# Design review: a nanobody against a flavin reductase-like protein

The target is a flavin reductase-like domain-containing protein from Veillonellaceae. The site combines a helical stretch, nearby strands and loops rich in basic residues, and the binder, a 118-residue nanobody, meets it mainly through CDR2 and CDR3.

Target sequence: MSFIQLSPEKWNFNVFNAIKNWMVLTAGTPSNCNSMIVSWGALGIMWNKPTASVYVRESRYTLPFMQEEDYFTLSILPMTYETDMKYLGSHSGRNENKYAKTNLHPISVGPAIGIEEANYIMVIKKQLVTKLDFCNYYDKEIYEQWYSHKDKNNDHYMFMGEIINIFKRI

Starting nanobody: EVKLVESGGGLVQPGGSLRLSCAASGFTFSNYVMGWYRQTPGKQRDLVADILGDGTTNYGDSVKGRFTISRDNTKNTVYLQMNSLKPEDTAVYYCAAHEFMDGDYVYWGQGTQVTVSS

A model of the two together, with the target as the first chain:
Amino acid sequence: MSFIQLSPEKWNFNVFNAIKNWMVLTAGTPSNCNSMIVSWGALGIMWNKPTASVYVRESRYTLPFMQEEDYFTLSILPMTYETDMKYLGSHSGRNENKYAKTNLHPISVGPAIGIEEANYIMVIKKQLVTKLDFCNYYDKEIYEQWYSHKDKNNDHYMFMGEIINIFKRI
Amino acid sequence: EVKLVESGGGLVQPGGSLRLSCAASGFTFSNYVMGWYRQTPGKQRDLVADILGDGTTNYGDSVKGRFTISRDNTKNTVYLQMNSLKPEDTAVYYCAAHEFMDGDYVYWGQGTQVTVSS
């Protein structure tokens, strides 16, 4: 496995295409980690540092990993792994080892866990967590469309942090 | 209100076939992953097969080649064609639905019994 480190200012890509084509969000330790795909997110500048934001529903098995760990990663995979990403997005790690049903392998990347098959791995130091509560929505129809369920709401938490490394596969 | 209604279960001889159906309502069917799980007493529900809105399928190892999952998005219905049935396929079969990207928030049907016995 070979990766080089990039600076954010020299990373030329379309953020909307990268997020829409899914990224793999990974959190945990070498002995206990989990991944999910994300099609929502943001990359920007906050606190004068490059930052990433991701959104995780209350129901997701990945949520406690994101809440417990200081770091997480976003991995951008070649589209040849689309079927593997569909598996991650449609199945829960709560009852299975999802990696075993895919061609994807978690690996240590600095203080965090990333996906070995990625073209790019962003290592993110978690800095802000907030629940996207109903009372804070200006457009209440968005909340009703995405979060209202008969038994309970399934709100998103936003996780934001500094991108401390960007690794590119060579 | 999300509603999943299974049908087509029953008693069948080993080597026989059954076709299960699950009629769904209360959500935009094409946005949901539909699936079939089965459960024997004292065990967890095991994935039999699922199918994404775009037709992508996954099968449990014990049923590959014998079972076929399909969906009709115009009728909001998912099907499980079960061929070459074995006694070990005896279980309650549950229809399941969850949004793509939210596999941890699952809606369940009431289940239909399939019994494979001579």

All structures, and all judgments of whether binding rises, falls or holds, are computed rather than measured. Numbering is sequential along each chain and follows no antibody scheme. Each step modifies the best design so far and is compared with it.

## CDR2 at the target helix

Step 1 assesses the N58F variant, whose predicted binding is stronger than that of the start. Binder Asn58 rests against target Tyr87 alone, whereas Phe58 also reaches Thr83, Lys86 and His91. The broad ring probably covers this surface better than a small amide. New packing also appears between binder Asp50 and target His91, binder Thr56 and target Lys86, and binder Met101 and target Trp22. N58F is carried forward.

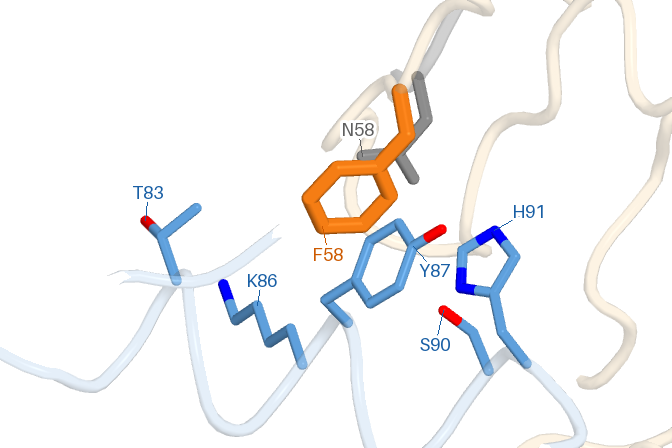
N58F is shown with the old side chain in gray, the new one in orange, and target Thr83, Lys86, Tyr87, Ser90 and His91 in blue. These views use one predicted model apiece and draw its polar contacts as dashes; the discussion ignores those that don't recur across predictions.

## CDR3 and the neighboring helix face

If T56D and D104N are introduced in step 2, binding is expected to weaken greatly. Binder Thr56 hydrogen-bonds to target Lys86, while binder Asp104 forms salt bridges with target Arg60 and Arg94 and hydrogen bonds with Ser92 and the Tyr61 backbone. The variant cannot be placed reliably on the target. Removing the charge between the arginines is a plausible cause, but neither substitution is tested alone.

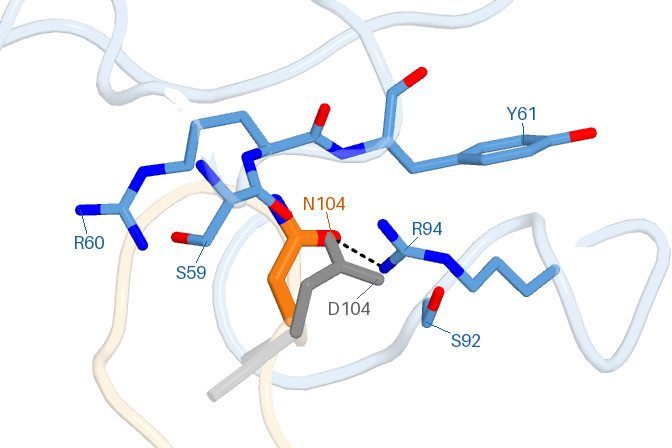
D104N is shown with target Ser59, Arg60, Tyr61, Ser92 and Arg94.

The predicted outcome of F100S, step 3, is a large loss of binding. Binder Phe100 lies among target Trp22, Ile37, Lys86, Gly89 and Ser90, and with serine there the model finds no dependable binding mode. A small polar side chain presumably leaves this partly hydrophobic hollow unfilled.

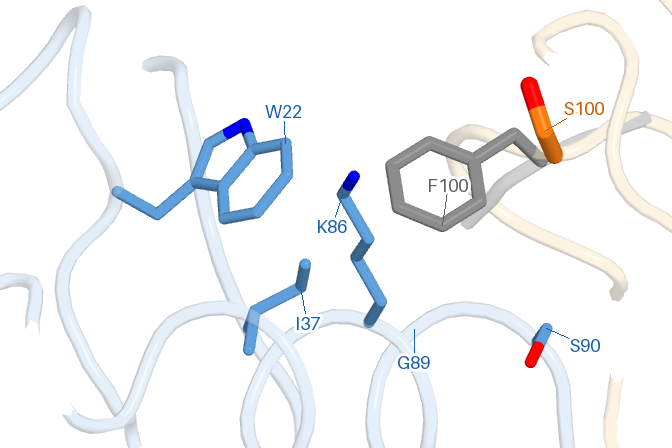
F100S is laid onto the earlier design's pose, beside target Trp22, Ile37, Lys86, Gly89 and Ser90.

In step 4, the variant with F58L and D102E is predicted to bind far worse. It gives up the Phe58 ring and lengthens binder Asp102, which pairs with target Arg57 and hydrogen-bonds to Ser59 and Asn154. No trustworthy arrangement of the complex emerges. Glutamate keeps the charge and might overshoot these partners, but its own effect cannot be separated here.

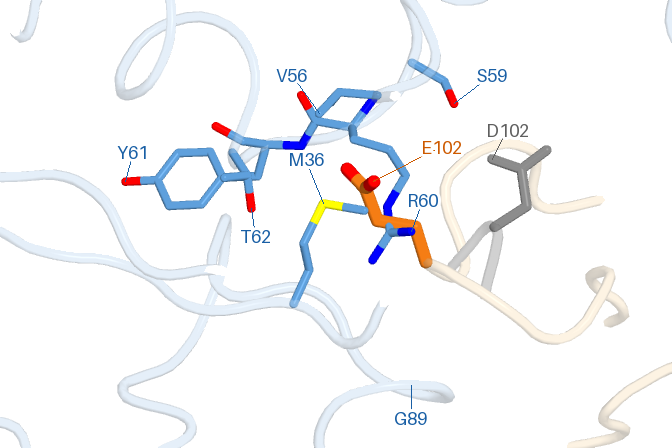
D102E is overlaid on the earlier design's pose, with target residues including Ser59, Arg60 and Tyr61.

With F58L alone, in step 5, predicted affinity falls sharply. The binder's position becomes uncertain, so no leucine contacts can be set against those of Phe58 with target Thr83, Lys86, Tyr87 and His91. Hydrophobicity seems insufficient without the flat ring. Because F58L is this damaging by itself, step 4 says little about D102E.

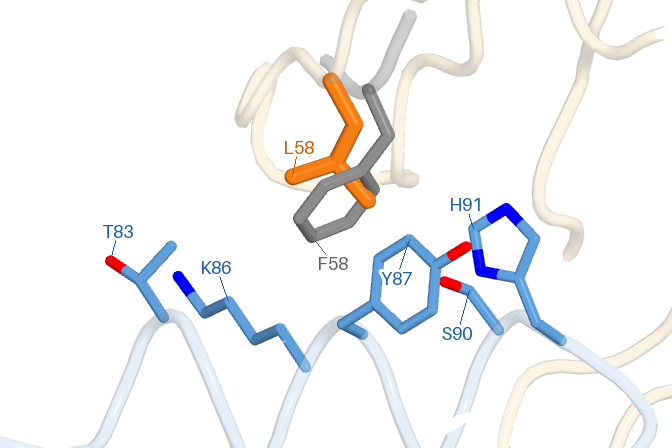
F58L is shown with target Thr83, Lys86, Tyr87, Ser90 and His91.

## The basic residues and the hollow at Trp22

Swapped into the best design so far in step 6, D54E and D104E impair modelled binding. Binder Glu54 keeps the salt bridge to target Lys86. Binder Glu104 retains target Ser59, Ser92 and Arg94, but loses the aspartate's contacts with Arg60 and Tyr61. Binder Glu99 also comes near the like charge of target Asp151. These changes suggest that length matters at position 104, although D54E may share the cost.

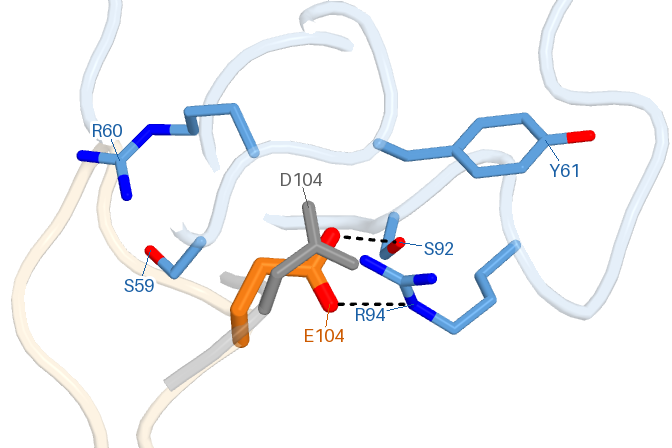
D104E is shown with target Ser59, Arg60, Tyr61, Ser92 and Arg94.

Step 7 assesses L52N with F100S, and computed binding is far weaker than that of the best design so far. Binder Leu52 lies against target Lys86 and Ser90, which Phe100 also touches. In the variant the nanobody shifts, leaving Asn52 just grazing target Trp22 and Ser100 just grazing target Ser39. Binder Asn31 picks up target Gln145 and Trp146, but binder Val33 and Asp50 lose hold of Ser90 and His91. Given step 3, F100S could account for the loss without L52N.

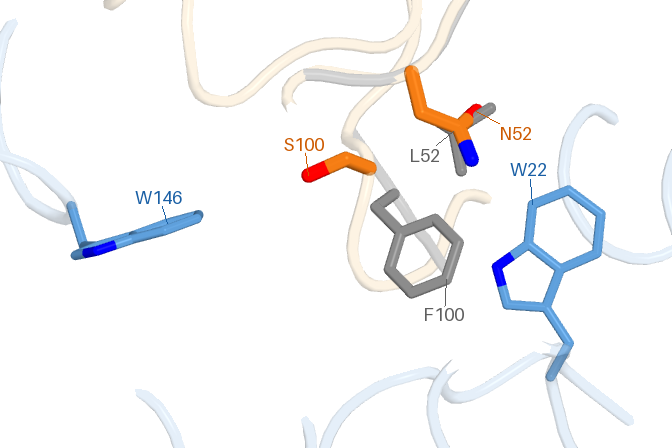
F100S and L52N are shown with the old binder laid onto the new pose, near target Trp22 and Trp146.

If M101L is introduced in step 8, binding is expected to stay about the same. Binder Met101 touches target Trp22, Ile37 and Ser39, whereas leucine touches Ile37 and Gly89, and neighboring binder Phe100 loses its Ile37 contact. Backbone hydrogen bonds from position 101 to target Arg60 and Gly89 survive, which may explain why a similarly sized aliphatic residue is tolerated. Met101 stays in the design.

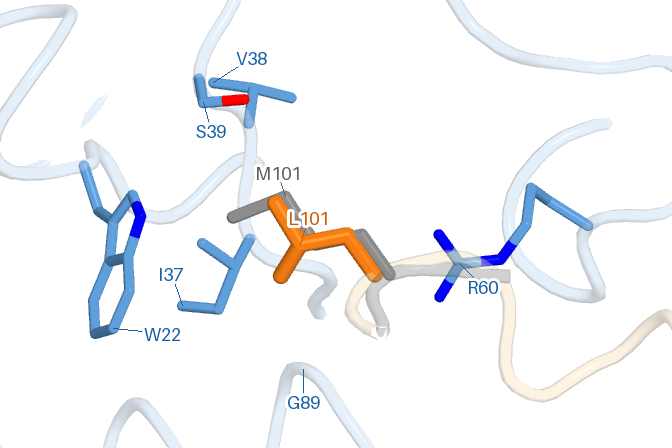
M101L is shown with target Trp22, Ile37, Val38, Ser39, Arg60 and Gly89.

## Around target Lys86 and His91

The computed outcome of F58I with Y107V, step 9, is a large loss of binding. Binder Tyr107 only brushes target His149, while Phe58 sits squarely against the helix, and the variant has no reliable placement. Losing the ring at position 58 is the likelier cause, in line with F58L, though Y107V is not tested separately.

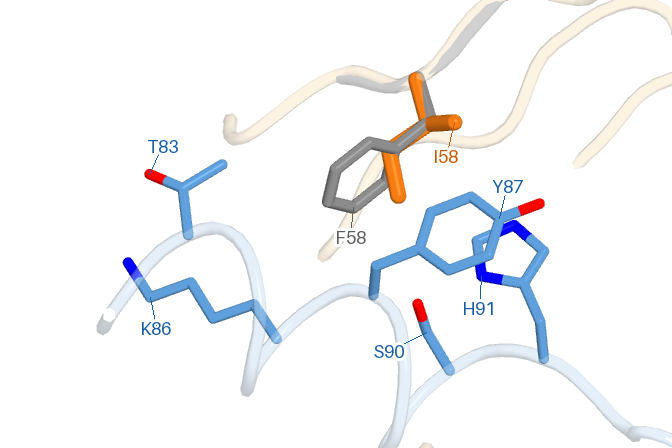
F58I is laid onto the earlier design's pose, beside target Thr83, Lys86, Tyr87, Ser90 and His91.

In step 10, the variant with D50L and F100Y is predicted to bind far worse. Leucine cannot make the hydrogen bond from binder Asp50 to target His91, and tyrosine brings a hydroxyl into the hollow that Phe100 occupies. Either could be costly, and the modelled complex is too uncertain to tell which.

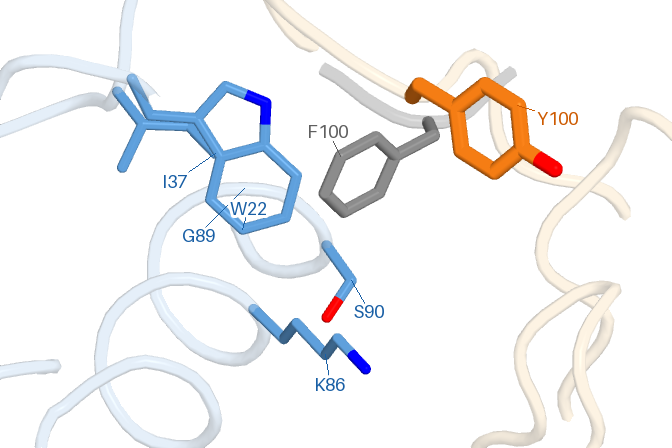
F100Y is overlaid on the earlier design's pose, among target Trp22, Ile37, Lys86, Gly89 and Ser90.

The F58M variant's predicted affinity drops steeply in step 11. Methionine keeps target Lys86 and Tyr87 but misses Thr83 and His91. Binder Asp50 also loses its packing against His91, as does binder Leu52 against target Ser90. A salt bridge gained between binder Glu99 and target Arg57 does not compensate. A flexible chain appears to be another poor substitute for the ring.

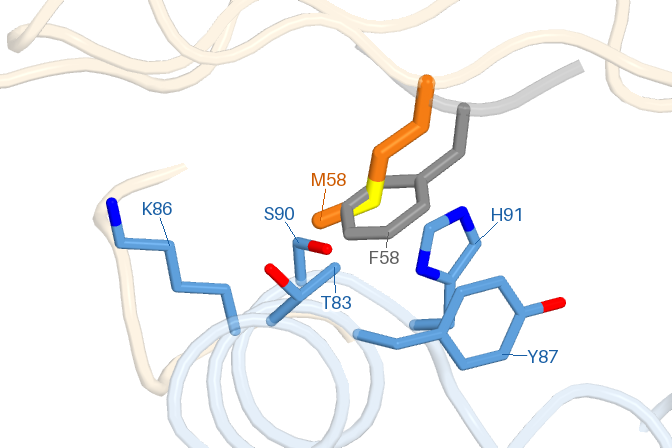
F58M is shown with target Thr83, Lys86, Tyr87, Ser90 and His91.

Swapped in at step 12, D54Q severely impairs predicted binding. Binder Asp54 forms a salt bridge with target Lys86, and the neutral glutamine variant settles into no convincing position. Since glutamate, of similar length, keeps that bridge in step 6, the missing charge is the likely problem.

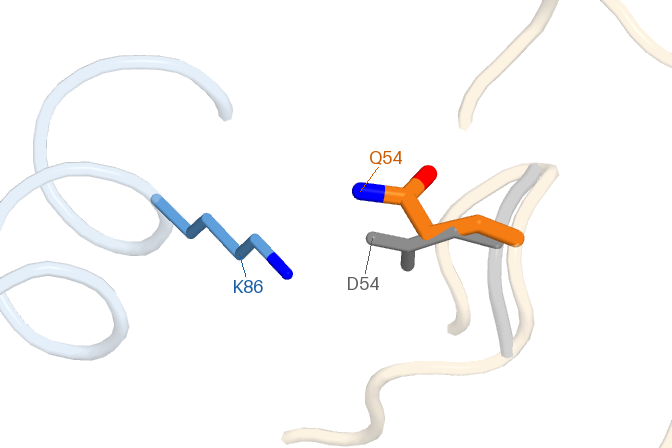
D54Q is laid onto the earlier design's pose, next to target Lys86.

Step 13 assesses D50E, whose modelled binding is weaker than that of the best design so far. Binder Glu50 keeps the aspartate's hydrogen bond and packing with target His91 and adds a hydrogen bond to Ser90, while binder Glu99 pairs with target Arg57. However, binder Leu52, Met101 and Tyr105 lose packing with target Ser90, Ser39 and Asn154, respectively. These mixed changes do not clearly explain the result.

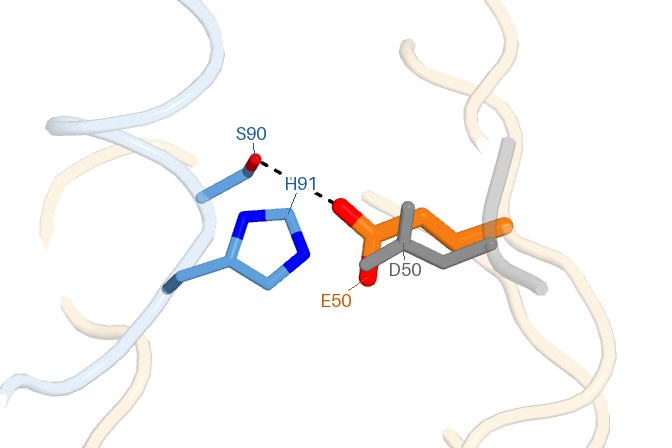
D50E is shown with target Ser90 and His91.

## Along the CDR3 loop

If L52A and M101Y are introduced in step 14, binding is expected to weaken greatly. Binder Ala52 has no lasting contact in place of leucine's with target Lys86 and Ser90. Binder Tyr101 keeps only target Ile37 and loses the backbone hydrogen bonds to Arg60 and Gly89. The nanobody shifts much as in step 7, with its Asn31 meeting target Gln145 and Trp146. Tyrosine may be too bulky, alanine too small, or both.

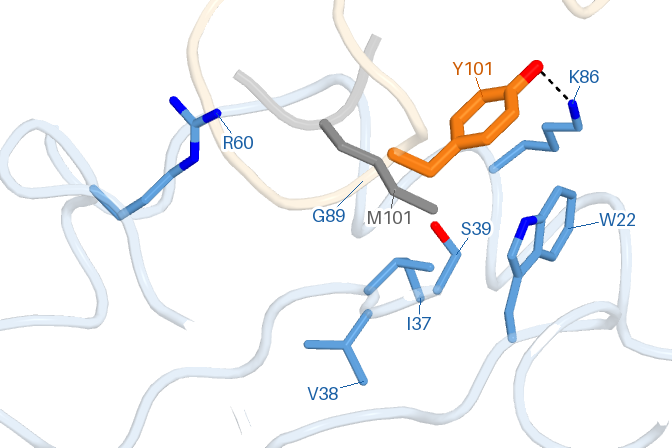
M101Y is shown with target Trp22, Ile37, Val38, Ser39, Arg60, Lys86 and Gly89.

The predicted outcome of Y105E, step 15, is a loss of binding. Binder Tyr105 leans on target Ser59 and Asn154, whereas glutamate finds no stable partner. The binder moves, its Asp102 loses the hydrogen bond to Asn154, and its Glu99 approaches target Asp151. Lost ring packing and extra negative charge on an already acidic loop may both contribute.

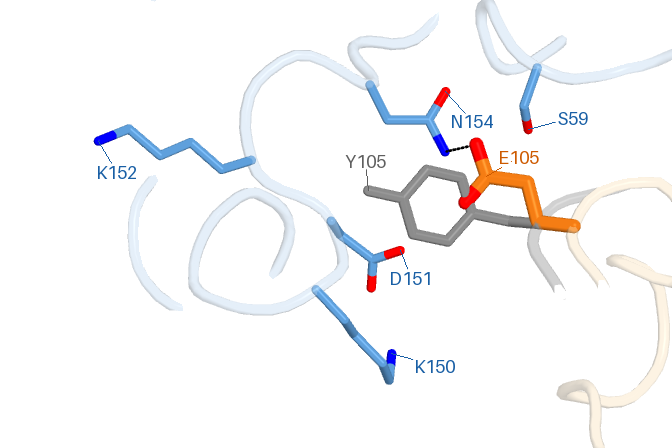
Y105E is shown with target Ser59, Lys150, Asp151, Lys152 and Asn154.

Swapped in together at step 16, H98K and G103P boost predicted binding. Binder Lys98 keeps histidine's hydrogen bond to the backbone of target Ser90, though not its packing there. Binder Gly103 only skims target Arg60 and Ser92, while Pro103 nestles against Arg60, Gly89, Ser90 and His91. Binder Met101 loses contact with target Trp22. Proline may fill a gap and stiffen the loop, but the gain belongs to the pair, and both are carried forward.

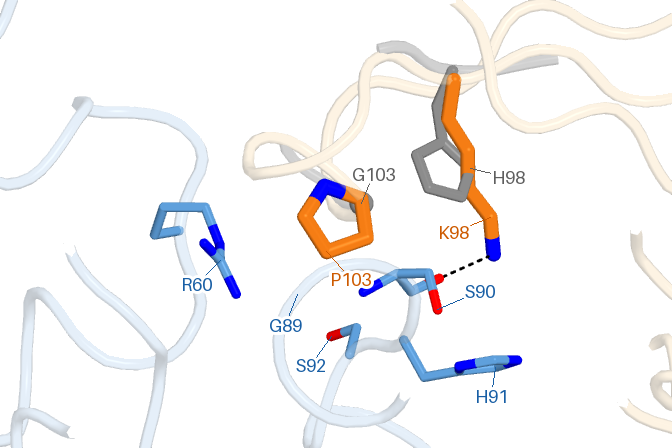
G103P and H98K are shown with target Arg60, Gly89, Ser90, His91 and Ser92.

## The whole interface

The best design overall carries N58F, H98K and G103P and is predicted to bind far better than the start. Its interface is modelled with confidence and includes a salt bridge from binder framework residue Asp61 to target Lys101.

Final nanobody: EVKLVESGGGLVQPGGSLRLSCAASGFTFSNYVMGWYRQTPGKQRDLVADILGDGTTFYGDSVKGRFTISRDNTKNTVYLQMNSLKPEDTAVYYCAAKEFMDPDYVYWGQGTQVTVSS

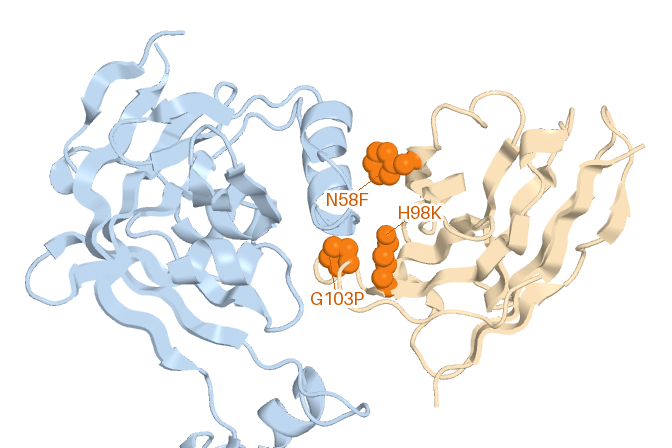
The final complex is shown with the target in pale blue, the binder in pale orange and the side chains that differ from the start as orange spheres.

The predictions most clearly favor phenylalanine at binder position 58 against the helix, phenylalanine at 100 beside target Trp22 and Ile37, and a negative charge at 54 facing target Lys86. They also prefer binder Asp50 to glutamate at target His91 and binder Tyr105 to an acid, while position 101 accepts methionine or leucine.

On the less direct evidence of paired substitutions, they favor binder Lys98 together with Pro103, a short acid at 104 between target Arg60 and Arg94, and keeping leucine at 52. They argue against aliphatic replacements at 58, serine at 100, a neutral amide at 54, and possibly a bulky ring at 101. Although the site is basic, the predictions favor acids placed precisely against a partner, with aromatic packing kept intact, over simply adding negative charge.